# Substitutions in a minibinder against a Pre-C2HC domain-containing protein

The target is a Pre-C2HC domain-containing protein from Entelegynae.

Target sequence: MSNEAAANGSSSEGELDDLDCLNFPGDVDWSSTLVLRCDPKGAPYNMSDVVNALFHVVRRNEVFNLGPTFLNHAYTLSFKTTFAMENFVKFTRNPRFKGIKVKGQTCSLVRVPSKCVTVKVRNIPLEVDSVHIVSILKQYGTVVKTELIKSNFRGWFHVYTNERKFDLFLKSNVQVSDLPYGIEVKGLYGGVSVEERNPKCLECFYSGHKGDVCEYPGCILYKSK

Starting binder sequence: NNYGDDDYSADEMVEKAVYLFGEAEELDKEFIREFLKYFGAEKHFDIVVEVLKKVIKARKEAQ

The predicted pose of the binder on its target:
């Protein structure tokens, strides 16, 4: 029964729709940023109101920035590290925590939707410098980390594979589904996967599996796999 | 990273705890400990609980 939510008047299904008008560019790292959204009925909330409420619930040396938005009931709260933010979120998500109140009004903490994705590129030999792969990925966003992947086979843990990881902050107009499933670098073809995206077979071009486990009869290159 | 380096005094943690828990019907000691653990101030548990007991008792007697 949702009567208690209705009784509060601020927990409607449209409560967070007002945050949709806030702009969070996809090429900025928002992974340490929360939005503090207070009940619009108590607006405006000035900075001192918000500071007074946060003083009691957040560790003072972990906050990097508290910023107003153009909404007079919403502030951005950024932390010095993602670890600090996650610890705060963990505490505030305890069901025994009664919430943050600013001027007596209940406020919610909302994550900025992350446009940071980890992209794996497979089957491009390591002799090809990662800079050539980064050059292709730049059309989709900013690459902030490149990592070579070691084998997990017994006796070979020190040996690198042809897999690379890239942490990529997507541009504001780019969705995860816009990322390619394959790339061509110096005449070589590599597979691209993103953890939050359904894989696509480069052999049969159907979704839901990778080419190295393809069982479709029409698969040209690796039918016996 | 410099997070977690603050040494919160007993007075500071009592003030925070009274703000968060002072209107409770009864003490939730398990959650009070979680709160103090988040601040790295679990050493103040006994003092915080004792003050909260007095605050809640005084509030109920005034009703």
């Amino acid at each position: 029964m949702s009567n208690e939510a209705a009784a509060n008047g601020s927990s409607s299904e449209g409560e967070l729709d007002d945050l949709d008008c806030l702009n969070f560019p996809g090429d900025v790292d928002w992974s340490s940023t929360l939005v503090l959204r207070c009940d619009p009925k108590g607006a405006p909330y000035n900075m001192s109101d918000v500071v007074n409420a946060l003083f009691h619930v957040v560790r003072r040396n972990e906050v990097f920035n508290l910023g107003p938005t153009f909404l007079n009931h919403a502030y951005t709260l950024s932390f010095k590290t993602t670890f600090a933010m996650e610890n705060f979120v963990k505490f505030t998500r305890n069901p025994r925590f009664k919430g943050i109140k600013v001027k007596g009004q209940t406020c919610s903490l909302v994550r900025v939707p992350s446009k940071c994705v980890t992209v794996k590129v497979r089957n491009i030999p390591l002799e090809v410098d990662s800079v050539h792969i980064v050059s292709i990925l730049k059309q989709y966003g900013t690459v902030v980390k490149t990592e070579l992947i070691k084998s997990n086979f017994r006796g070979w843990f020190h040996v690198y594979t042809n897999e690379r990881k890239f942490d990529l902050f997507l541009k504001s107009n780019v969705q995860v589904s816009d990322l390619p499933y394959g790339i061509e670098v110096k005449g070589l073809y590599g597979g691209v996967s993103v953890e939050e995206r359904n894989p696509k077979c480069l052999e049969c071009f159907y979704s839901g599996h990778k080419g190295d486990v393809c069982e479709y009869p029409g698969c040209i290159l690796y039918k016996s796999k | 990273n410099n997070y977690g380096d603050d040494d919160y005094s007993a007075d500071e943690m009592v003030e925070k705890a009274v703000y968060l828990f002072g209107e409770a019907e009864e003490l939730d000691k398990e959650f009070i400990r979680e709160f103090l653990k988040y601040f790295g101030a679990e050493k103040h548990f006994d003092i915080v609980v004792e003050v909260l007991k007095k605050v809640i008792k005084a509030r109920k007697e005034a009703q």

All structures and binding effects described here are predicted by computation, and none has been measured in a laboratory.

## E30K

E30K leaves the modelled interaction essentially unchanged, so the starting design remains the reference, the best design so far. Glu30, in the binder's second helix, forms a salt bridge with target Arg96, whereas lysine hardly reaches that residue. Tolerance of a charge reversal suggests that this bridge contributes little.

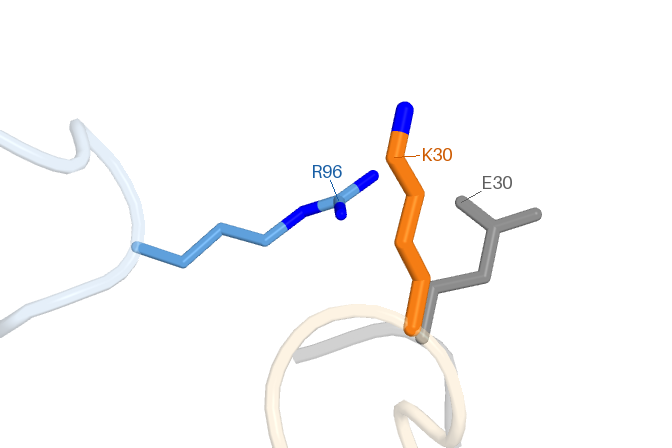
E30K beside target Arg96, with the old side chain in gray, the new one in orange and the target in blue. Throughout, dashed lines are the polar contacts of just the one model drawn; the discussion ignores those that don't recur across predictions.

## K16R

K16R comes out level with the reference in the prediction and is not kept. Like lysine at this first-helix position, arginine hydrogen-bonds to the backbone of target Phe55 and rests against His56. It adds packing on Phe55 but brings positive charge near target Arg60, which loses its contacts with binder Tyr8 and Glu12. These changes may offset each other.

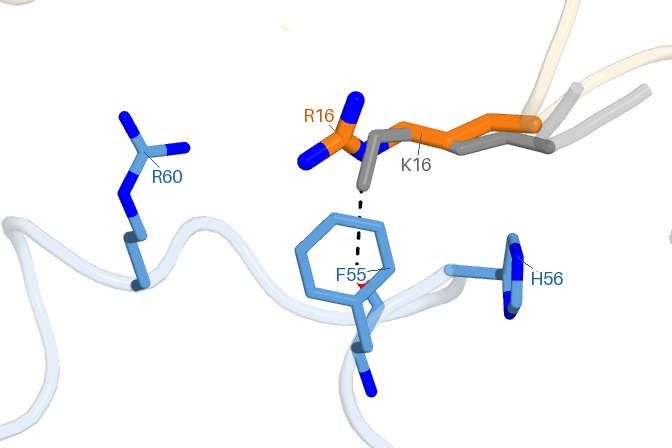
K16R with target Phe55, His56 and Arg60.

## F31Y

With F31Y the modelled interaction gets weaker, and the reference stands. Phe31, in the binder's second helix, lies against target Phe91, Asn94, Arg96 and Phe97. Tyrosine keeps these contacts and adds a hydrogen bond to the Phe97 backbone, while binder Asp6 gains a salt bridge with target Arg59. The contacts do not explain the decline, although burying a hydroxyl may be costly.

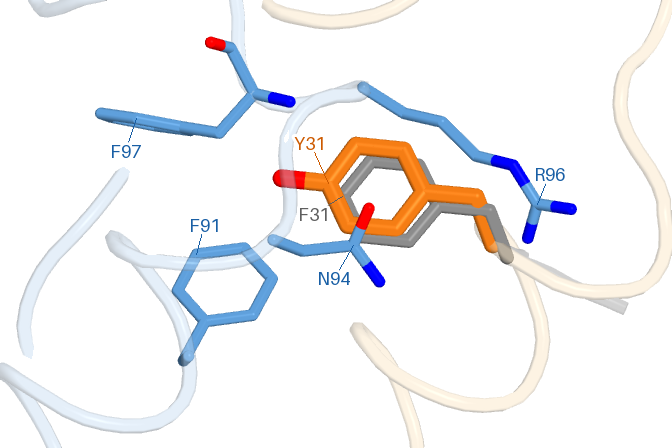
F31Y among target Phe91, Asn94, Arg96 and Phe97.

## D5W

D5W makes no appreciable difference to the prediction and is set aside. Asp5, in the binder's N-terminal loop, only grazes target Arg59 and Asn61. Tryptophan settles against Arg59, but the added contact appears to be worth little.

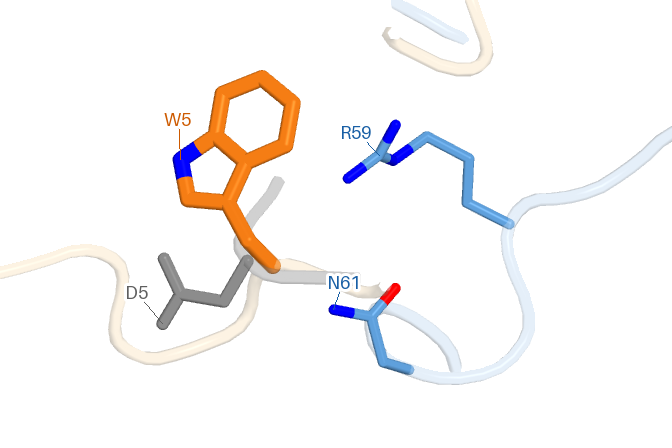
D5W near target Arg59 and Asn61.

## K16H

K16H comes out ahead in the prediction and becomes the reference. Histidine trades lysine's hydrogen bond to the backbone of target Phe55 for one to target His56, and it packs against both residues. This fit may outweigh two losses elsewhere: the packing of binder Tyr8 on target Arg60, and the backbone hydrogen bond from binder Phe39 to target Arg59.

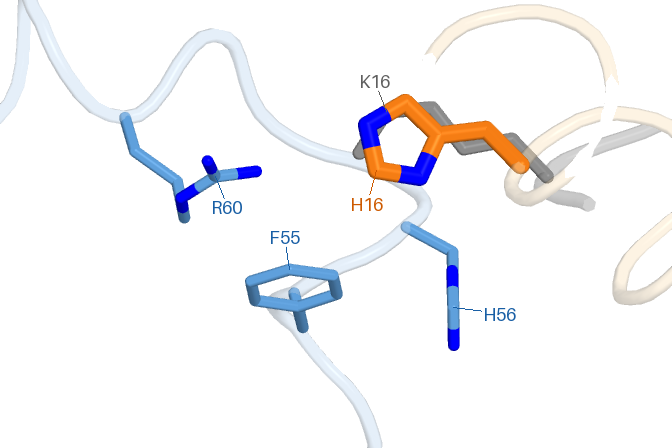
K16H with target Phe55, His56 and Arg60.

## D28M

The D28M variant falls far behind in the prediction and is dropped. Asp28, in the loop between the binder's helices, lies against target Arg96 and forms a salt bridge with it. Methionine cannot supply the charge, and the variant has no reliable placement on the target. This bridge appears to matter much more than the one from binder Glu30.

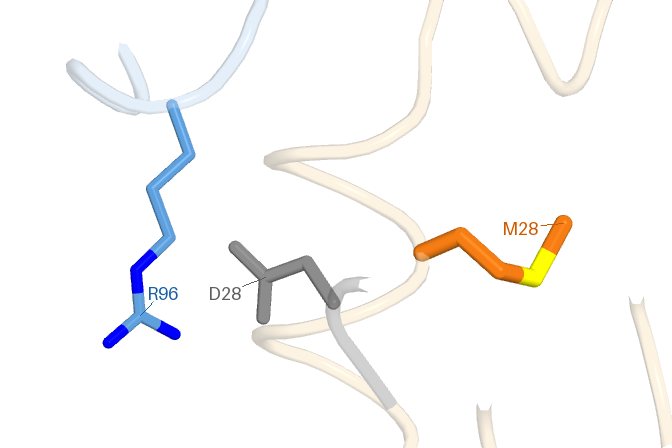
D28M laid onto the reference's pose, beside target Arg96.

## Y19S

The modelled interaction holds steady with Y19S, which is not carried forward. Both tyrosine and serine at this first-helix position touch target His56, suggesting that the large ring is dispensable. Binder Tyr8 loses its hydrogen bond to the backbone of target Arg60 without evident cost.

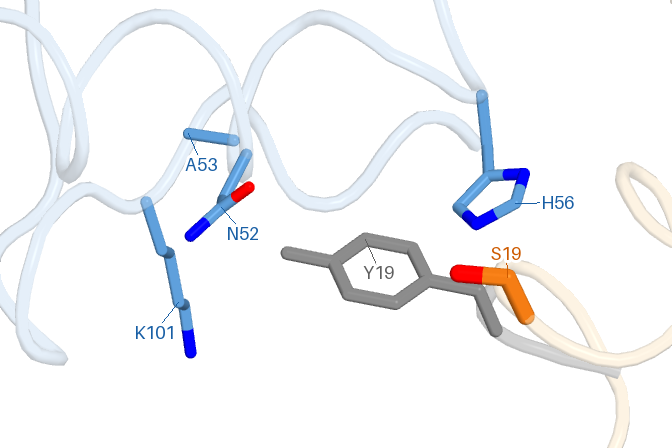
Y19S with target Asn52, Ala53, His56 and Lys101.

## E15L/Y38E

E15L/Y38E makes the modelled interaction much weaker, and neither substitution is kept. In the reference, binder Glu15 in the first helix touches target His56. Binder Tyr38 in the second helix contacts target Val58, Arg59, Asn87, Phe88 and Phe91, and also hydrogen-bonds with Arg59. The variant yields no dependable complex. Losing the tyrosine is a plausible cause, but this pair does not separate the two effects.

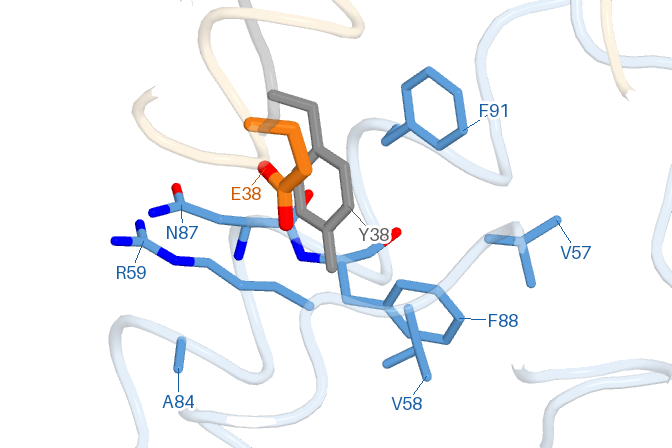
Y38E with target Val57, Val58, Arg59, Asn87, Phe88 and Phe91.

## F31E

F31E comes out far behind in the prediction and is discarded. Binder Phe31 sits against target Phe91, Asn94, Arg96 and Phe97, but with glutamate the binder cannot be placed with confidence. A carboxylate is probably a poor match for the two aromatic rings, even with an arginine nearby.

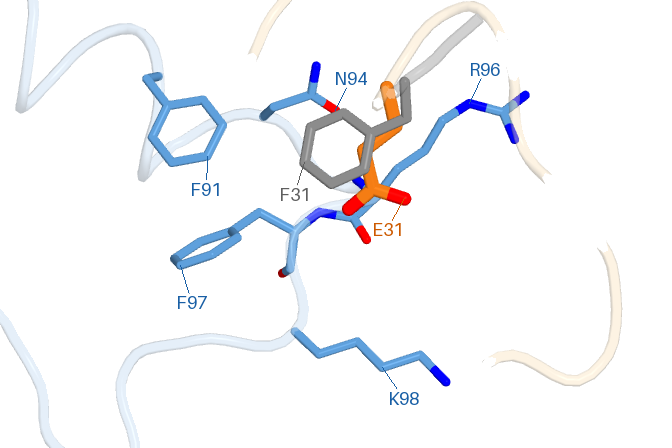
F31E among target Phe91, Asn94, Arg96, Phe97 and Lys98.

## E12A

E12A has little effect on the modelled interaction, and the reference stays. Glu12, in the binder's first helix, forms a salt bridge with target Arg60, while alanine makes no lasting contact. Binder Tyr8 shifts its hydrogen bond from the Arg60 backbone to target Arg59. The bridge seems either minor or readily compensated.

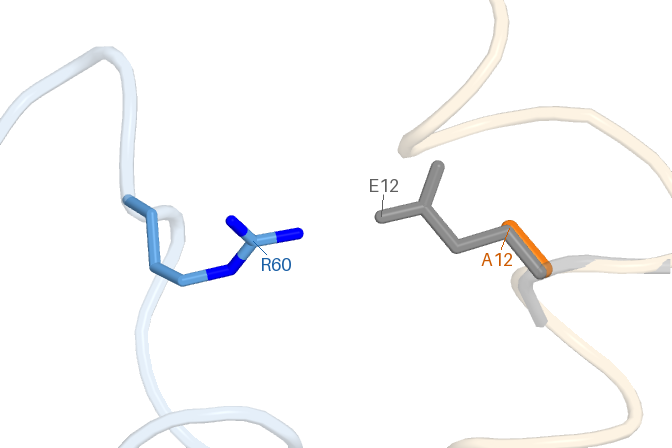
E12A beside target Arg60.

## F31L

The modelled interaction gets stronger with F31L, which joins K16H in the reference. Leucine meets the same target residues as phenylalanine: Phe91, Asn94, Arg96 and Phe97. Binder Phe39 regains its backbone hydrogen bond to target Arg59, and binder Glu30 loses its bridge to Arg96. Read alongside tyrosine and glutamate, the result suggests that this site prefers a wholly nonpolar side chain, with the smaller leucine perhaps fitting more easily.

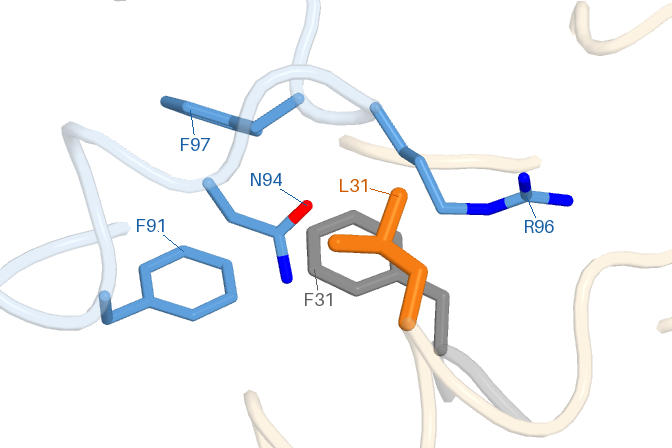
F31L among target Phe91, Asn94, Arg96 and Phe97.

## E34I/F39E

E34I/F39E lands far behind in the prediction and is not retained. Both positions lie in the binder's second helix. Glu34 only brushes target Phe91 and Asn94, whereas Phe39 covers target Val57, Val58 and Arg59. No trustworthy bound arrangement emerges for the variant. Placing a charge against the valines may be responsible, although neither substitution is tested alone.

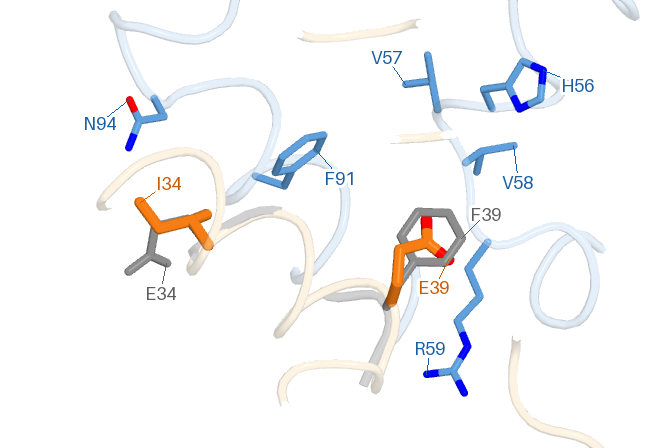
E34I/F39E with target Val57, Val58, Arg59, Phe91 and Asn94.

## F39M

F39M roughly ties with the reference in the prediction, so phenylalanine stays. Methionine preserves the backbone hydrogen bond and packing with target Arg59 but gives up target Val57 and Val58. An aromatic ring therefore seems unnecessary here.

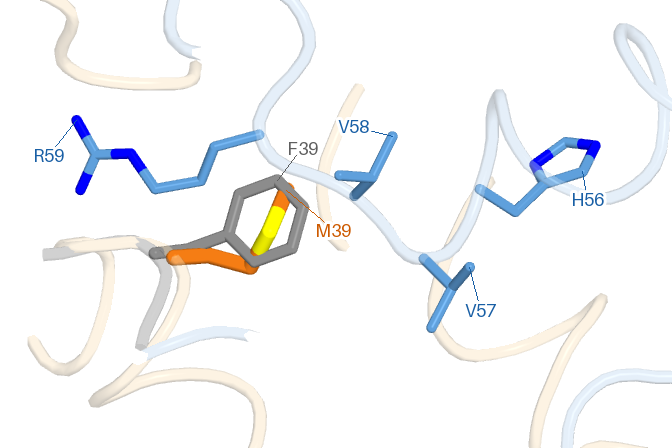
F39M with target His56, Val57, Val58 and Arg59.

## H16K/F39M

H16K/F39M comes out ahead in the prediction and becomes the reference, with Leu31 retained. Binder Lys16 again hydrogen-bonds to the backbone of target Phe55, replacing histidine's bond to His56, and binder Met39 only packs against target Arg59. Binder Tyr8 re-engages target Arg60, and binder Tyr19 reaches target Ala53, while binder Glu15 and Tyr38 lose some contact.

Methionine alone is neutral, and lysine trails histidine when the binder carries Phe31 and Phe39. The preference at position 16 thus appears to depend on the rest of the interface.

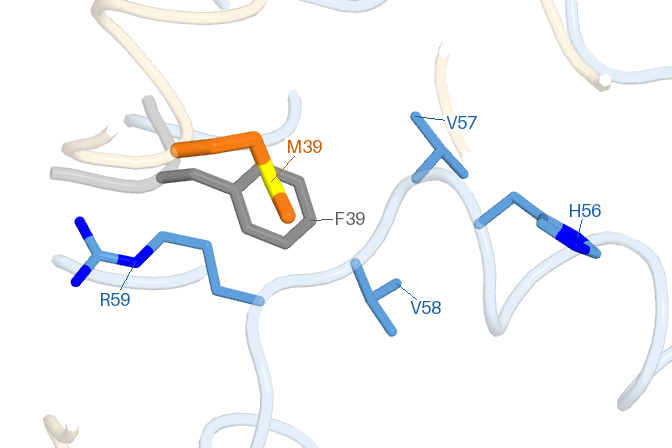
The F39M substitution of this pair, with target His56, Val57, Val58 and Arg59.

## Y38S

Under Y38S the modelled interaction becomes much weaker, and tyrosine is retained. In the reference, binder Tyr38 hydrogen-bonds to the backbone of target Val57, bonds through its own backbone to target Arg59, and packs against Arg59, Asn87, Phe88 and Phe91. Serine manages only a backbone hydrogen bond to Asn87 and contact with Phe91. It is probably too short to span the site, and new contacts from binder Asp6 and Asp28 do not compensate.

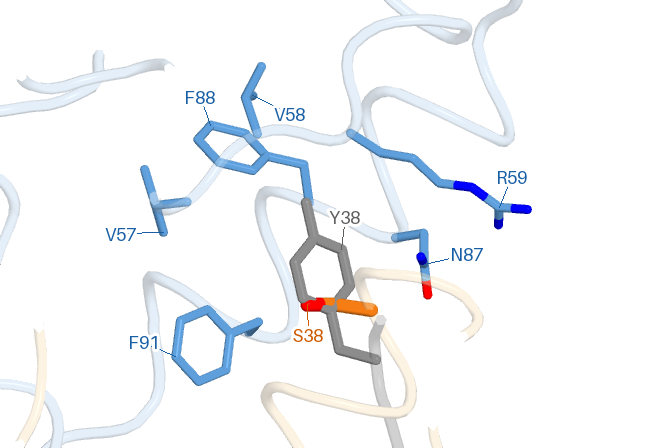
Y38S with target Val57, Val58, Arg59, Asn87, Phe88 and Phe91.

## Y8R

Y8R comes out behind in the prediction and is not adopted. Tyr8, in the binder's N-terminal loop, rests on target Arg60 and hydrogen-bonds to its backbone. Arginine loses both contacts and sits near target Arg59, while binder Lys16 now lies close to Arg60 and the hydrogen bonds of binder Tyr38 rearrange. Repulsion between positive charges is a likely contributor.

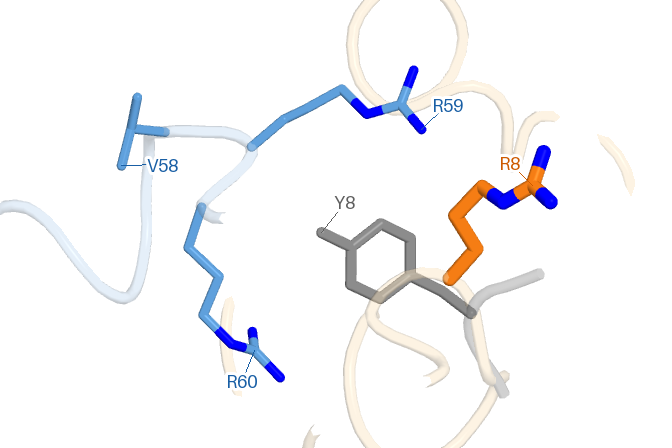
Y8R near target Val58, Arg59 and Arg60.

## Y38E

Y38E makes the modelled interaction far weaker, leaving the reference in place. Binder Tyr38 links target Val57 and Arg59 to the helix bearing Asn87, Phe88 and Phe91, and with glutamate no convincing complex is predicted. As with serine, the missing ring is the probable cause. This substitution may also have sufficed for the decline of E15L/Y38E, although that variant has a different background.

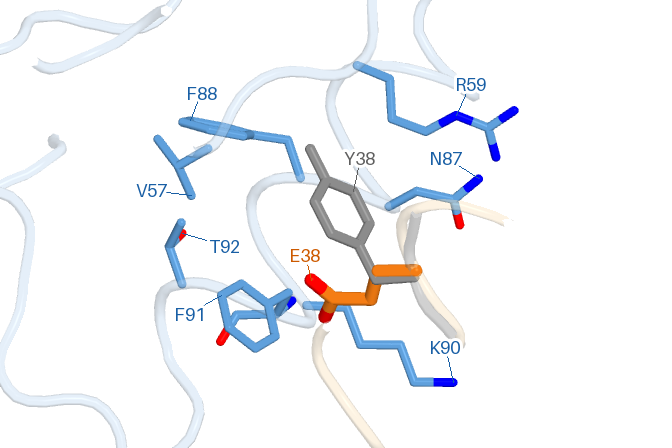
Y38E laid onto the reference's pose, with target Val57, Arg59, Asn87, Phe88 and Phe91.

## F31L/F39M and the target's preferences

The best design overall is the product of H16K/F39M. Because position 16 returns to lysine, it differs from the start only by F31L/F39M. It comes out far ahead of the start in the prediction, with a confidently modelled interface.

Final binder sequence: NNYGDDDYSADEMVEKAVYLFGEAEELDKELIREFLKYMGAEKHFDIVVEVLKKVIKARKEAQ

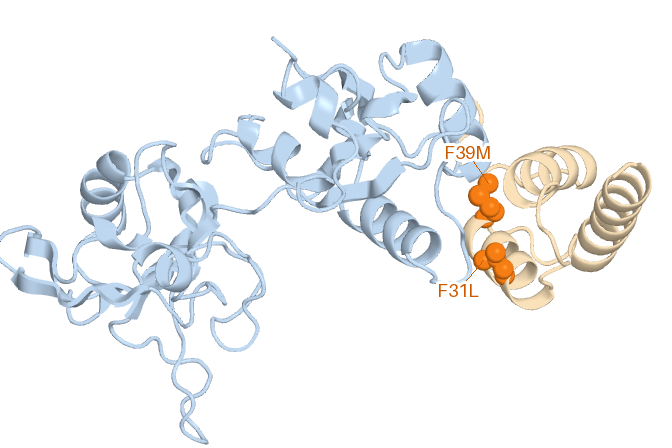
The whole final complex, with the target in pale blue, the binder in pale orange and the F31L/F39M side chains as orange spheres.

The predictions favor an interface carried by binder positions 38, 31 and 28. Position 38 does best with tyrosine, reaching from target Val57 and Arg59 to Phe88 and Phe91. Position 31 calls for a nonpolar side chain against target Phe91 and Phe97, with leucine the best of those tried. Position 28 favors aspartate paired with target Arg96.

Around this core, binder position 39 accepts methionine or phenylalanine against target Arg59, and tyrosine suits position 8 beside target Arg60. Position 16 takes lysine or histidine next to target Phe55 and His56, depending on the background. Binder positions 5, 12, 19 and 30 each tolerate the one substitution tried.

The predictions disfavor a small or acidic residue at binder position 38, a polar group at 31, loss of the acid at 28 and positive charge at 8. Glutamate at 39 is also suspect, although the evidence comes only from a double substitution.